How does a binder grip the exposed side of a β-sheet, where charged side chains sit among small nonpolar patches, next to a loop of prolines and glutamates? That is the problem this site on a Planctomycetota beta-hydroxyacyl-ACP dehydratase poses for a nanobody.

Target: MRLELEIVHLDPDAGRVAATHAVRSQDAYLADHFSGFPILPGVLMLEAMVEAARRLLAQRDPSLGRHVLGRARAIKYGAMVRPGRSLEVEVALHAEPEPGVFEFRGVGTVAEPGEPEPRTAVSGRFTLRPIRQDRG

Starting nanobody: EVQLVESGGGLVQTGDSLRLSCAASGSTLSNVSKAWFRQAPGKQRELVARVGLSGSTYYADFAKVRFTISRDTAKQTVYLQMSSLRPEDTAVYYCAVSWLSIHYWGQGTQVTVSS

Predicted structure:
Amino acid sequence: MRLELEIVHLDPDAGRVAATHAVRSQDAYLADHFSGFPILPGVLMLEAMVEAARRLLAQRDPSLGRHVLGRARAIKYGAMVRPGRSLEVEVALHAEPEPGVFEFRGVGTVAEPGEPEPRTAVSGRFTLRPIRQDRG
Amino acid sequence: EVQLVESGGGLVQTGDSLRLSCAASGSTLSNVSKAWFRQAPGKQRELVARVGLSGSTYYADFAKVRFTISRDTAKQTVYLQMSSLRPEDTAVYYCAVSWLSIHYWGQGTQVTVSS
Repeated sequence: MRLELEIVHLDPDAGRVAATHAVRSQDAYLADHFSGFPILPGVLMLEAMVEAARRLLAQRDPSLGRHVLGRARAIKYGAMVRPGRSLEVEVALHAEPEPGVFEFRGVGTVAEPGEPEPRTAVSGRFTLRPIRQDRG
Repeated sequence: EVQLVESGGGLVQTGDSLRLSCAASGSTLSNVSKAWFRQAPGKQRELVARVGLSGSTYYADFAKVRFTISRDTAKQTVYLQMSSLRPEDTAVYYCAVSWLSIHYWGQGTQVTVSS
């Protein structure tokens, strides 16, 4: 499944990226966990943060190879994100604990009509690591 | 460091309009979520309007007919257009940016509406 992200802020020098994903009723990932109650799955919320981080790394250093999710820690899920809403992700580069392994902090939020503050849908820390070359 | 600078406040009469501006100075957070808050003497700071990353907007009840939040991403500026101003709109108005669930605040601009 491909998650469509719109990058709305990208600062490779500061190590910051912000992106949005609009949840539409026709999106294939809206498998119904509860009858008549489709939501953006939590795994795709994490994927949104990971993809934003990949785009940040690619802009920051185009010579880097592809990176994949390494470790995820302190991942917390909260508010549901329903059709007609957008997941708004913010990701910051925090550290490079090992050469080529990058650690990020991320928050994903959703605005609900009539509510003054957006709700947290996902938050946590994760690493991106190089794709391991795996051949005989 | 994020620095926000508000402008456009002043003394006006009931029924007047004002446009407040907020510019990010030395900041790289130009297109992130921005909001206007206000604080009248002796009262708590309250949200007036917000525009999110996706362009979605929220307005407090007192603001949703008379005020409009907008942004100009090319100028890295967010605006609050206020019309039909009333004495109860008298307050210091603050620009705010939210990043990773932390609010960053400007210094504020005074709006005083005389009867």

Nothing here is measured: structures and outcomes alike are computed. Numbering is sequential along each chain, not by an antibody scheme. Residues belong to the binder unless marked as the target's. Each design mutates the template, the best binder so far.

T28 hydrogen-bonds to target H9 and D11, R50 bonds to the target P116 backbone, and Y58 lies against the target's G114–P116 loop. Does T28Q/R50I/Y58H leave predicted affinity intact?

Prediction: No, it drops sharply. No reliable pose emerges. Two loop contacts change together, which may explain the loss.

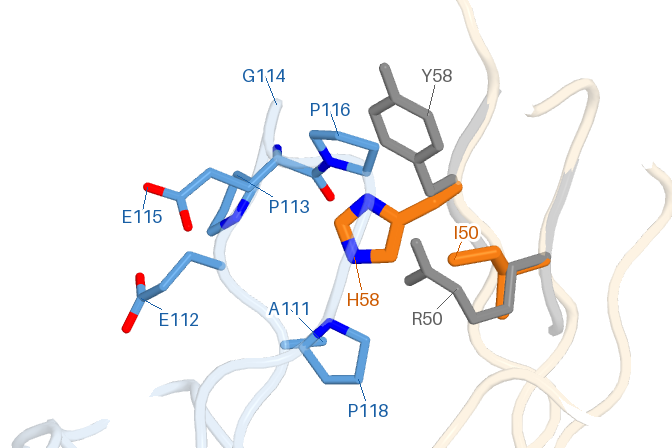
Y58H and R50I on the earlier pose near target A111–P116, with old side chains gray, new ones orange and the target blue. Only one of the repeated predictions is pictured each time, with dashes for its possible hydrogen bonds; the discussion ignores those that don't recur across predictions.

In CDR2, G52 grazes target E88, while S54 hydrogen-bonds to it. Evaluate the effect of G52S/S54A on modelled affinity.

Prediction: Affinity increases, and this becomes the template. S52 now bonds to target E88, while A54 keeps its backbone bond and packs against target T20 and E88. The hydroxyl may serve the carboxylate better from position 52.

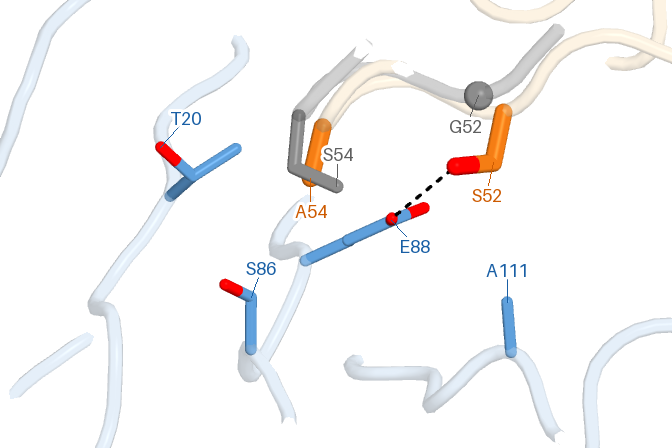
S54A and G52S beside target T20 and E88.

Y58 covers the target loop, and CDR3's L100 rests on target E90 and V107. Would Y58K/L100V be expected to outcompete the template?

Prediction: No, it would plausibly lose by far. Its placement is uncertain. Lysine lacks a flat ring and valine has less reach, so either could spoil packing.

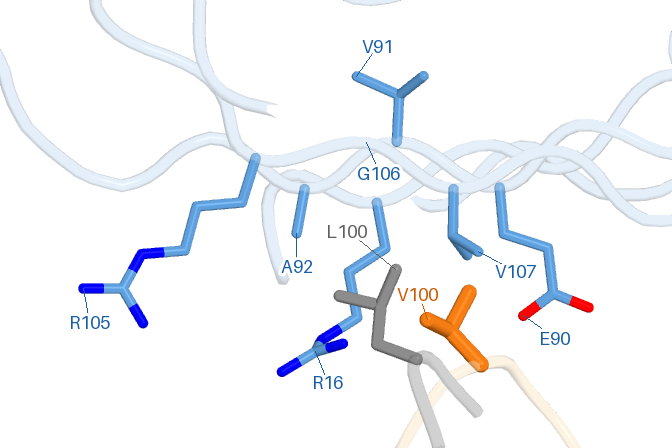
L100V near target E90 and V107.

Y58 spans target G114–P116, whereas S98 only brushes target E90. Identify the impact of Y58L/S98N on computed binding strength.

Prediction: Binding weakens greatly. L58 retains only target P116, N98 adds nothing, and A54 loses target E88. Hydrophobicity alone apparently cannot replace the ring's breadth.

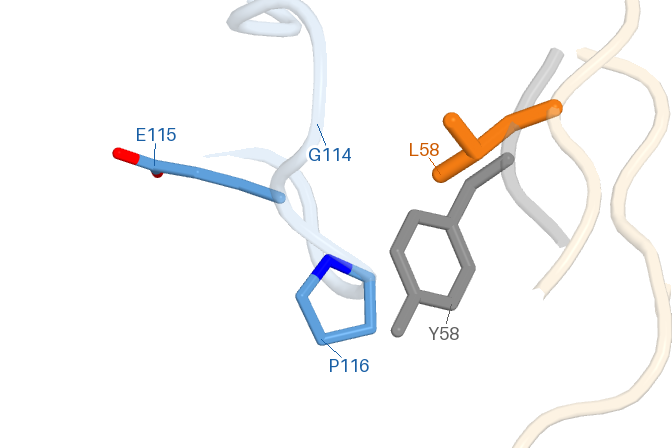
Y58L against target G114–P116.

V32 touches target H9, L53 covers target V8, A18, T20 and E88, and A54 shares the last two. Imagine V32F/L53S/A54S: how would its predicted affinity compare?

Prediction: Much lower, with no dependable pose. Serine probably leaves leucine's patch uncovered, though phenylalanine could also crowd the interface.

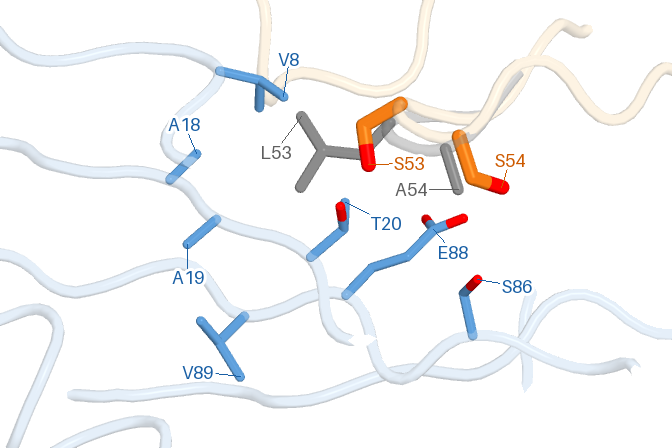
L53S and A54S on the earlier pose, near target V8, A18, T20 and E88.

S30, S52 and L100 hydrogen-bond to target H9, E88 and E90, respectively. Does modelled affinity survive S30G/S52N/L100R?

Prediction: No, it falls steeply, and the binding geometry is unresolved. Arginine might seem suited to target E90, but target R16 and R105 could repel it. The other mutations also alter hydrogen-bonding groups.

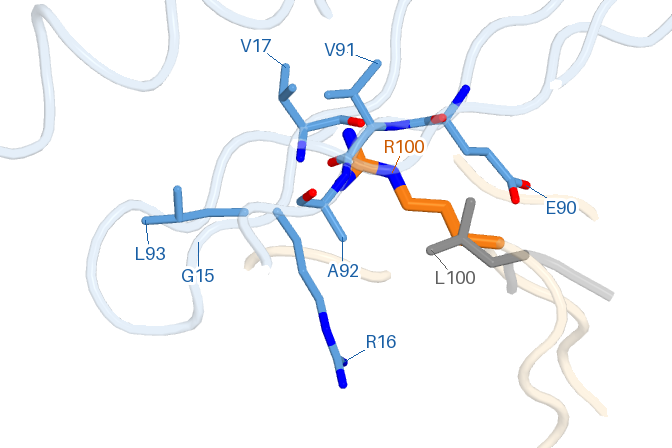
L100R on the earlier pose, near target R16 and E90.

T28 now only skims target H9, D11, A14 and R16, while Y58 packs along the loop. Evaluate the effect of T28N/Y58N on predicted affinity.

Prediction: Affinity decreases greatly. N28 gains target A14 and R16, but N58 hardly reaches the loop, and R50 loses a salt bridge to target E117. The weakened loop grip seems to outweigh the gain.

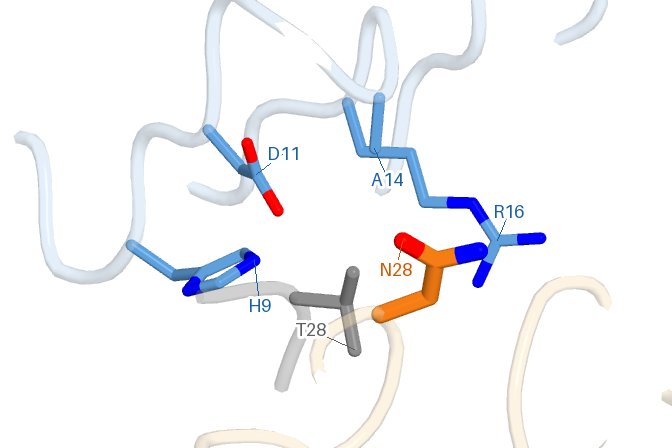
T28N near target A14 and R16.

Y58 contacts target G114–P116, and Y104 has no lasting target contact. Would Y58I/Y104G outcompete the template in the computation?

Prediction: No, it would fall far behind, without a credible pose. Isoleucine may fit the loop poorly, and glycine could loosen CDR3.

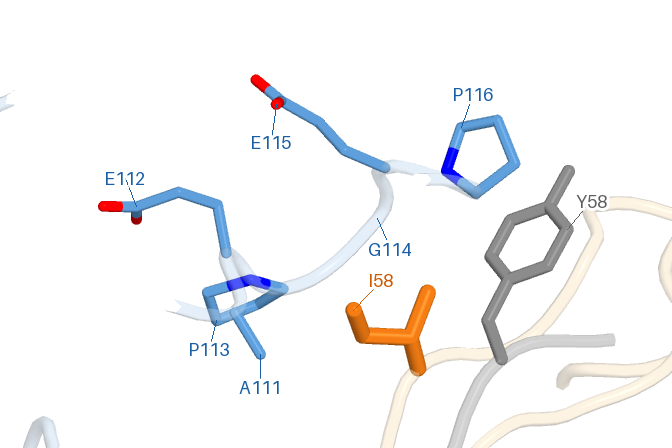
Y58I beside target A111–P116.

R50 holds the target's P116 backbone and E117, while L53 sits on the sheet around target A18. Identify the impact of R50V/L53S on predicted binding strength.

Prediction: Binding weakens markedly, and the complex cannot be placed with confidence. Valine cannot form a salt bridge and serine buries little surface, so both regions probably suffer.

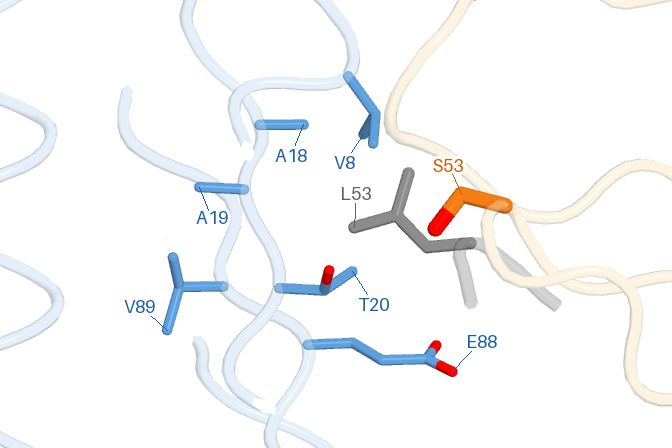
L53S on the earlier pose, near target V8, A18 and E88.

T28 lightly touches the region around target H9, S56 grazes target A111, and T57 makes no steady contact. How would the modelled affinity of T28G/S56V/T57L compare?

Prediction: Higher, making this the template. V56 packs against target A111 and P113, while G28 and L57 make only glancing contacts. Valine's nonpolar fit is the likeliest gain, despite a lost backbone bond from L53 to target E88.

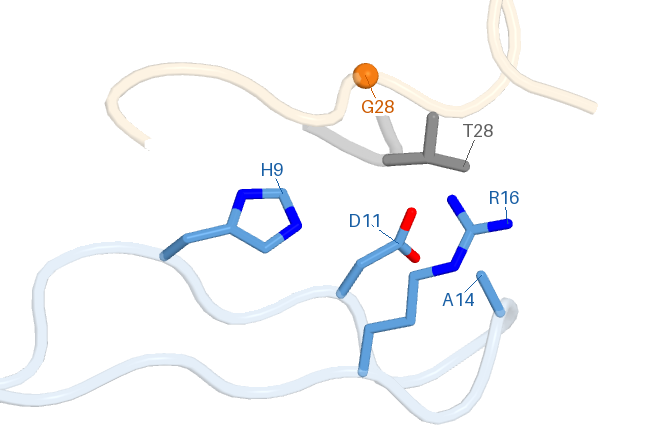
T28G near target H9, D11 and R16.

L29 leans on target H9 and R16, and Y58 on the loop. Does L29V/Y58N preserve computed affinity?

Prediction: No, it drops heavily. V29 scarcely meets target H9, and L53 loses target V8 and T20. N58 bonds to the backbone of target E112 and E115, but these bonds apparently cannot make up for lost packing.

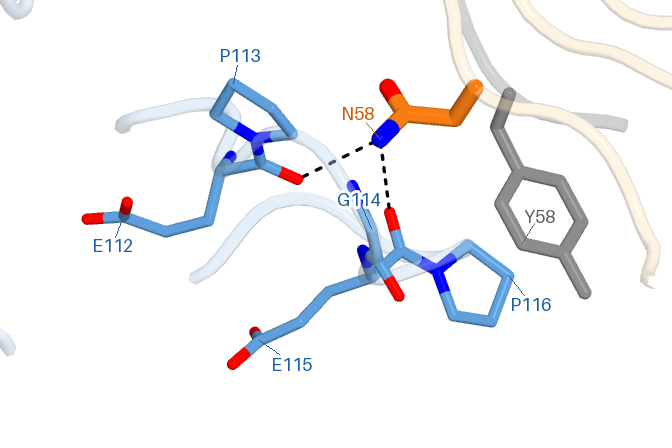
Y58N beside target E112–P116.

L29 touches target H9 and R16, V32 touches target H9, K34 has no steady partner, and W99 covers target R16, A18, E90 and V91. Evaluate the effect of L29V/V32L/K34M/W99F on predicted affinity.

Prediction: Affinity increases, and all four mutations enter the template. F99 trades target A18 for V17, L32 keeps target H9, and L100 gains target A92. V29 and M34 make little or no contact. The smaller ring may seat CDR3 better, though no mutation is isolated. Tolerance of V29 here implicates Y58N in the previous loss.

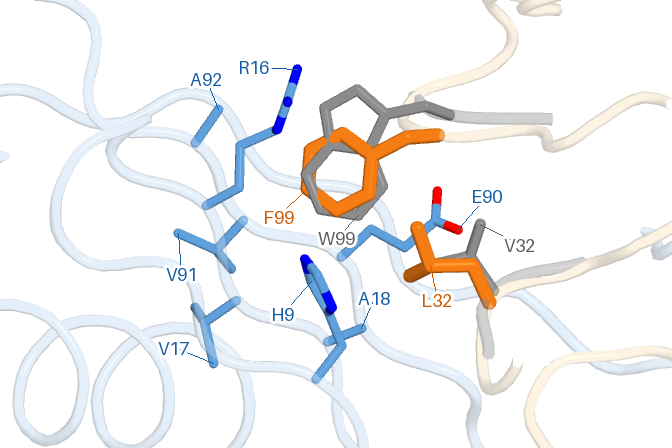
W99F and V32L near target H9, R16 and E90.

V29 brushes target H9, L53 covers target A18, E88 and E90, and V56 meets target A111 and P113. Would V29H/L53R/V56H be expected to outcompete the template?

Prediction: No, it would plausibly lose badly. R53 forms a salt bridge with target E90, but the pose shifts, H56 abandons the loop and A54 loses target E88. Charge pairing seems insufficient to offset the disrupted fit.

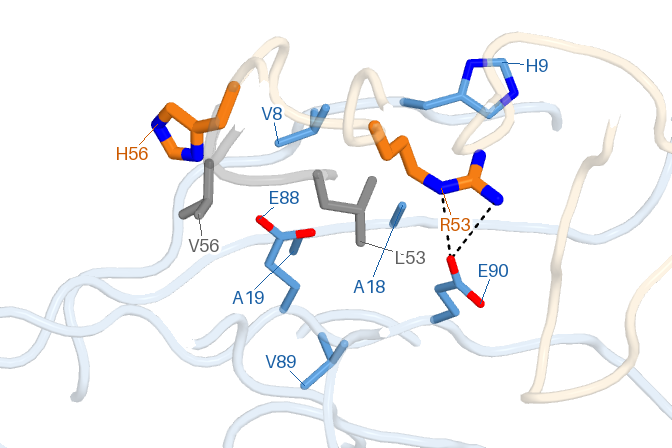
L53R and V56H near target A18, E88 and E90.

N31 bonds to the target V8 backbone, and F99 lies on target R16, V17, E90 and V91. Identify the impact of N31Y/F99Y on modelled binding strength.

Prediction: Binding weakens substantially. The binder shifts, with Y31 on target H9 and Y99 on target R16 and A92. Added bulk may be what breaks the backbone bonds from S27 and G28 to target H9.

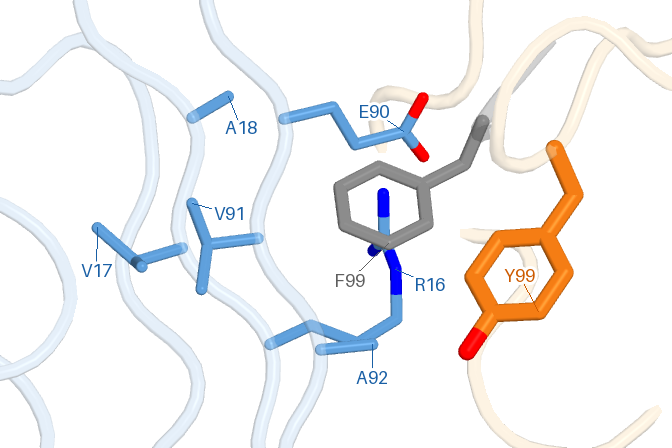
F99Y near target R16 and A92.

S52 hydrogen-bonds to target E88, and L53 packs beside it. Imagine S52K/L53Y: how would its predicted affinity compare?

Prediction: Far lower. K52 pairs with target E88 and Y53 bonds to target E90, but the binder moves and CDR1 loses bonds to target V8 and H9. The larger side chains probably push it out of register.

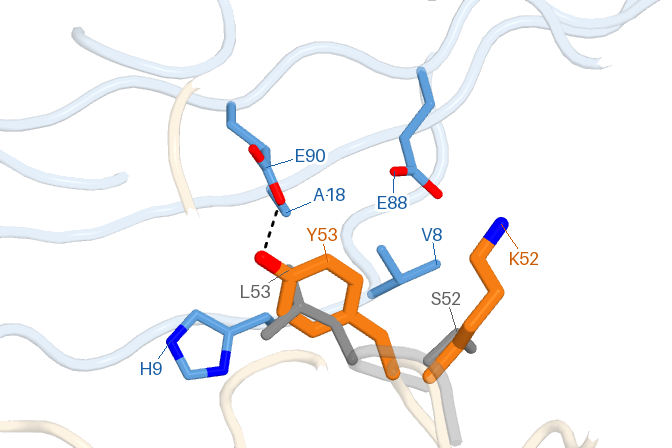
L53Y and S52K near target E88 and E90, with the old binder laid onto the new pose.

G28 bonds to target H9, S52 and A54 hold target E88, and F99 sits by target R16 and E90. Does G28Q/S52G/A54I/F99T leave computed affinity intact?

Prediction: No, it falls sharply. The binder docks differently, with I54 on target E90, V91, R105 and V107 and the other three barely engaged. Losing the hydroxyl and ring may undermine the earlier arrangement.

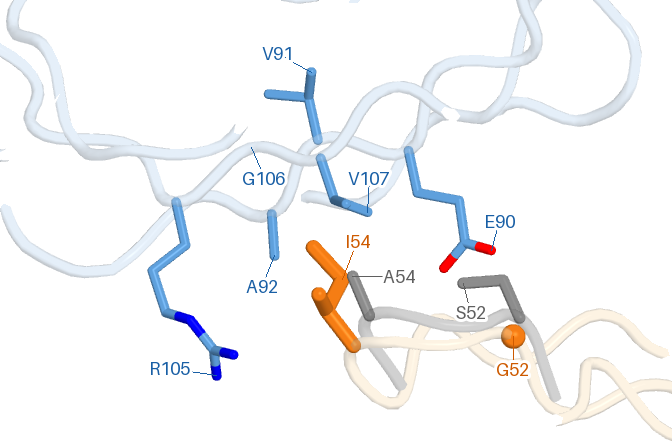
A54I and S52G near target E90 and V107, with the old binder laid onto the new pose.

R50 grips target P116 and E117, while L53 and A54 rest against target E88. Evaluate the effect of R50G/L53S/A54I on predicted affinity.

Prediction: Affinity decreases greatly. S53 bonds to target E88 and I54 packs on target T20 and E88, but G50 has no stable contact and framework L47 loses target P116. The new contacts evidently fail to replace arginine's reach and leucine's packing.

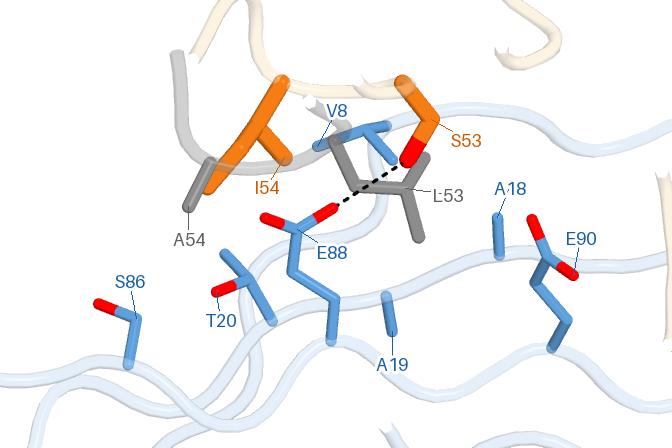
L53S and A54I near target T20 and E88.

The best design combines G52S/S54A, T28G/S56V/T57L and L29V/V32L/K34M/W99F. It is predicted to bind far better than the start, with a confidently modelled interface.

Final nanobody: EVQLVESGGGLVQTGDSLRLSCAASGSGVSNLSMAWFRQAPGKQRELVARVSLAGVLYYADFAKVRFTISRDTAKQTVYLQMSSLRPEDTAVYYCAVSFLSIHYWGQGTQVTVSS

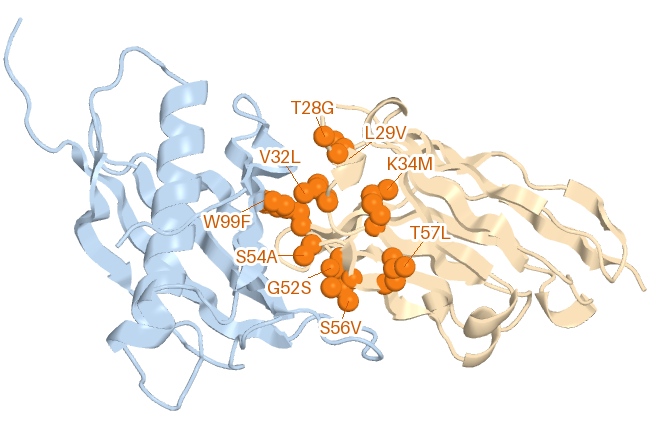
The final complex, target pale blue and binder pale orange, with side chains changed from the start as orange spheres.

What does this target want? On its loop, the predictions favor Y58's broad ring over target G114–P116, R50's positive charge toward target E117, and a small hydrophobe, V56, against target A111 and P113. On its sheet, they favor compact S52 and A54 at target E88, aliphatic L53 over target A18, and nonpolar F99 and L100 around target E90. In CDR1, they favor S27, G28, N31 and L32, which hold target V8 and H9 through hydrogen bonds and packing.

Every design replacing R50, L53, Y58 or L100 fares much worse, though always with accompanying mutations, so individual blame remains an inference. The predictions discourage trading packing for extra polar bonds, adding bulk that displaces CDR1, and chasing the target's sheet glutamates with long cationic side chains.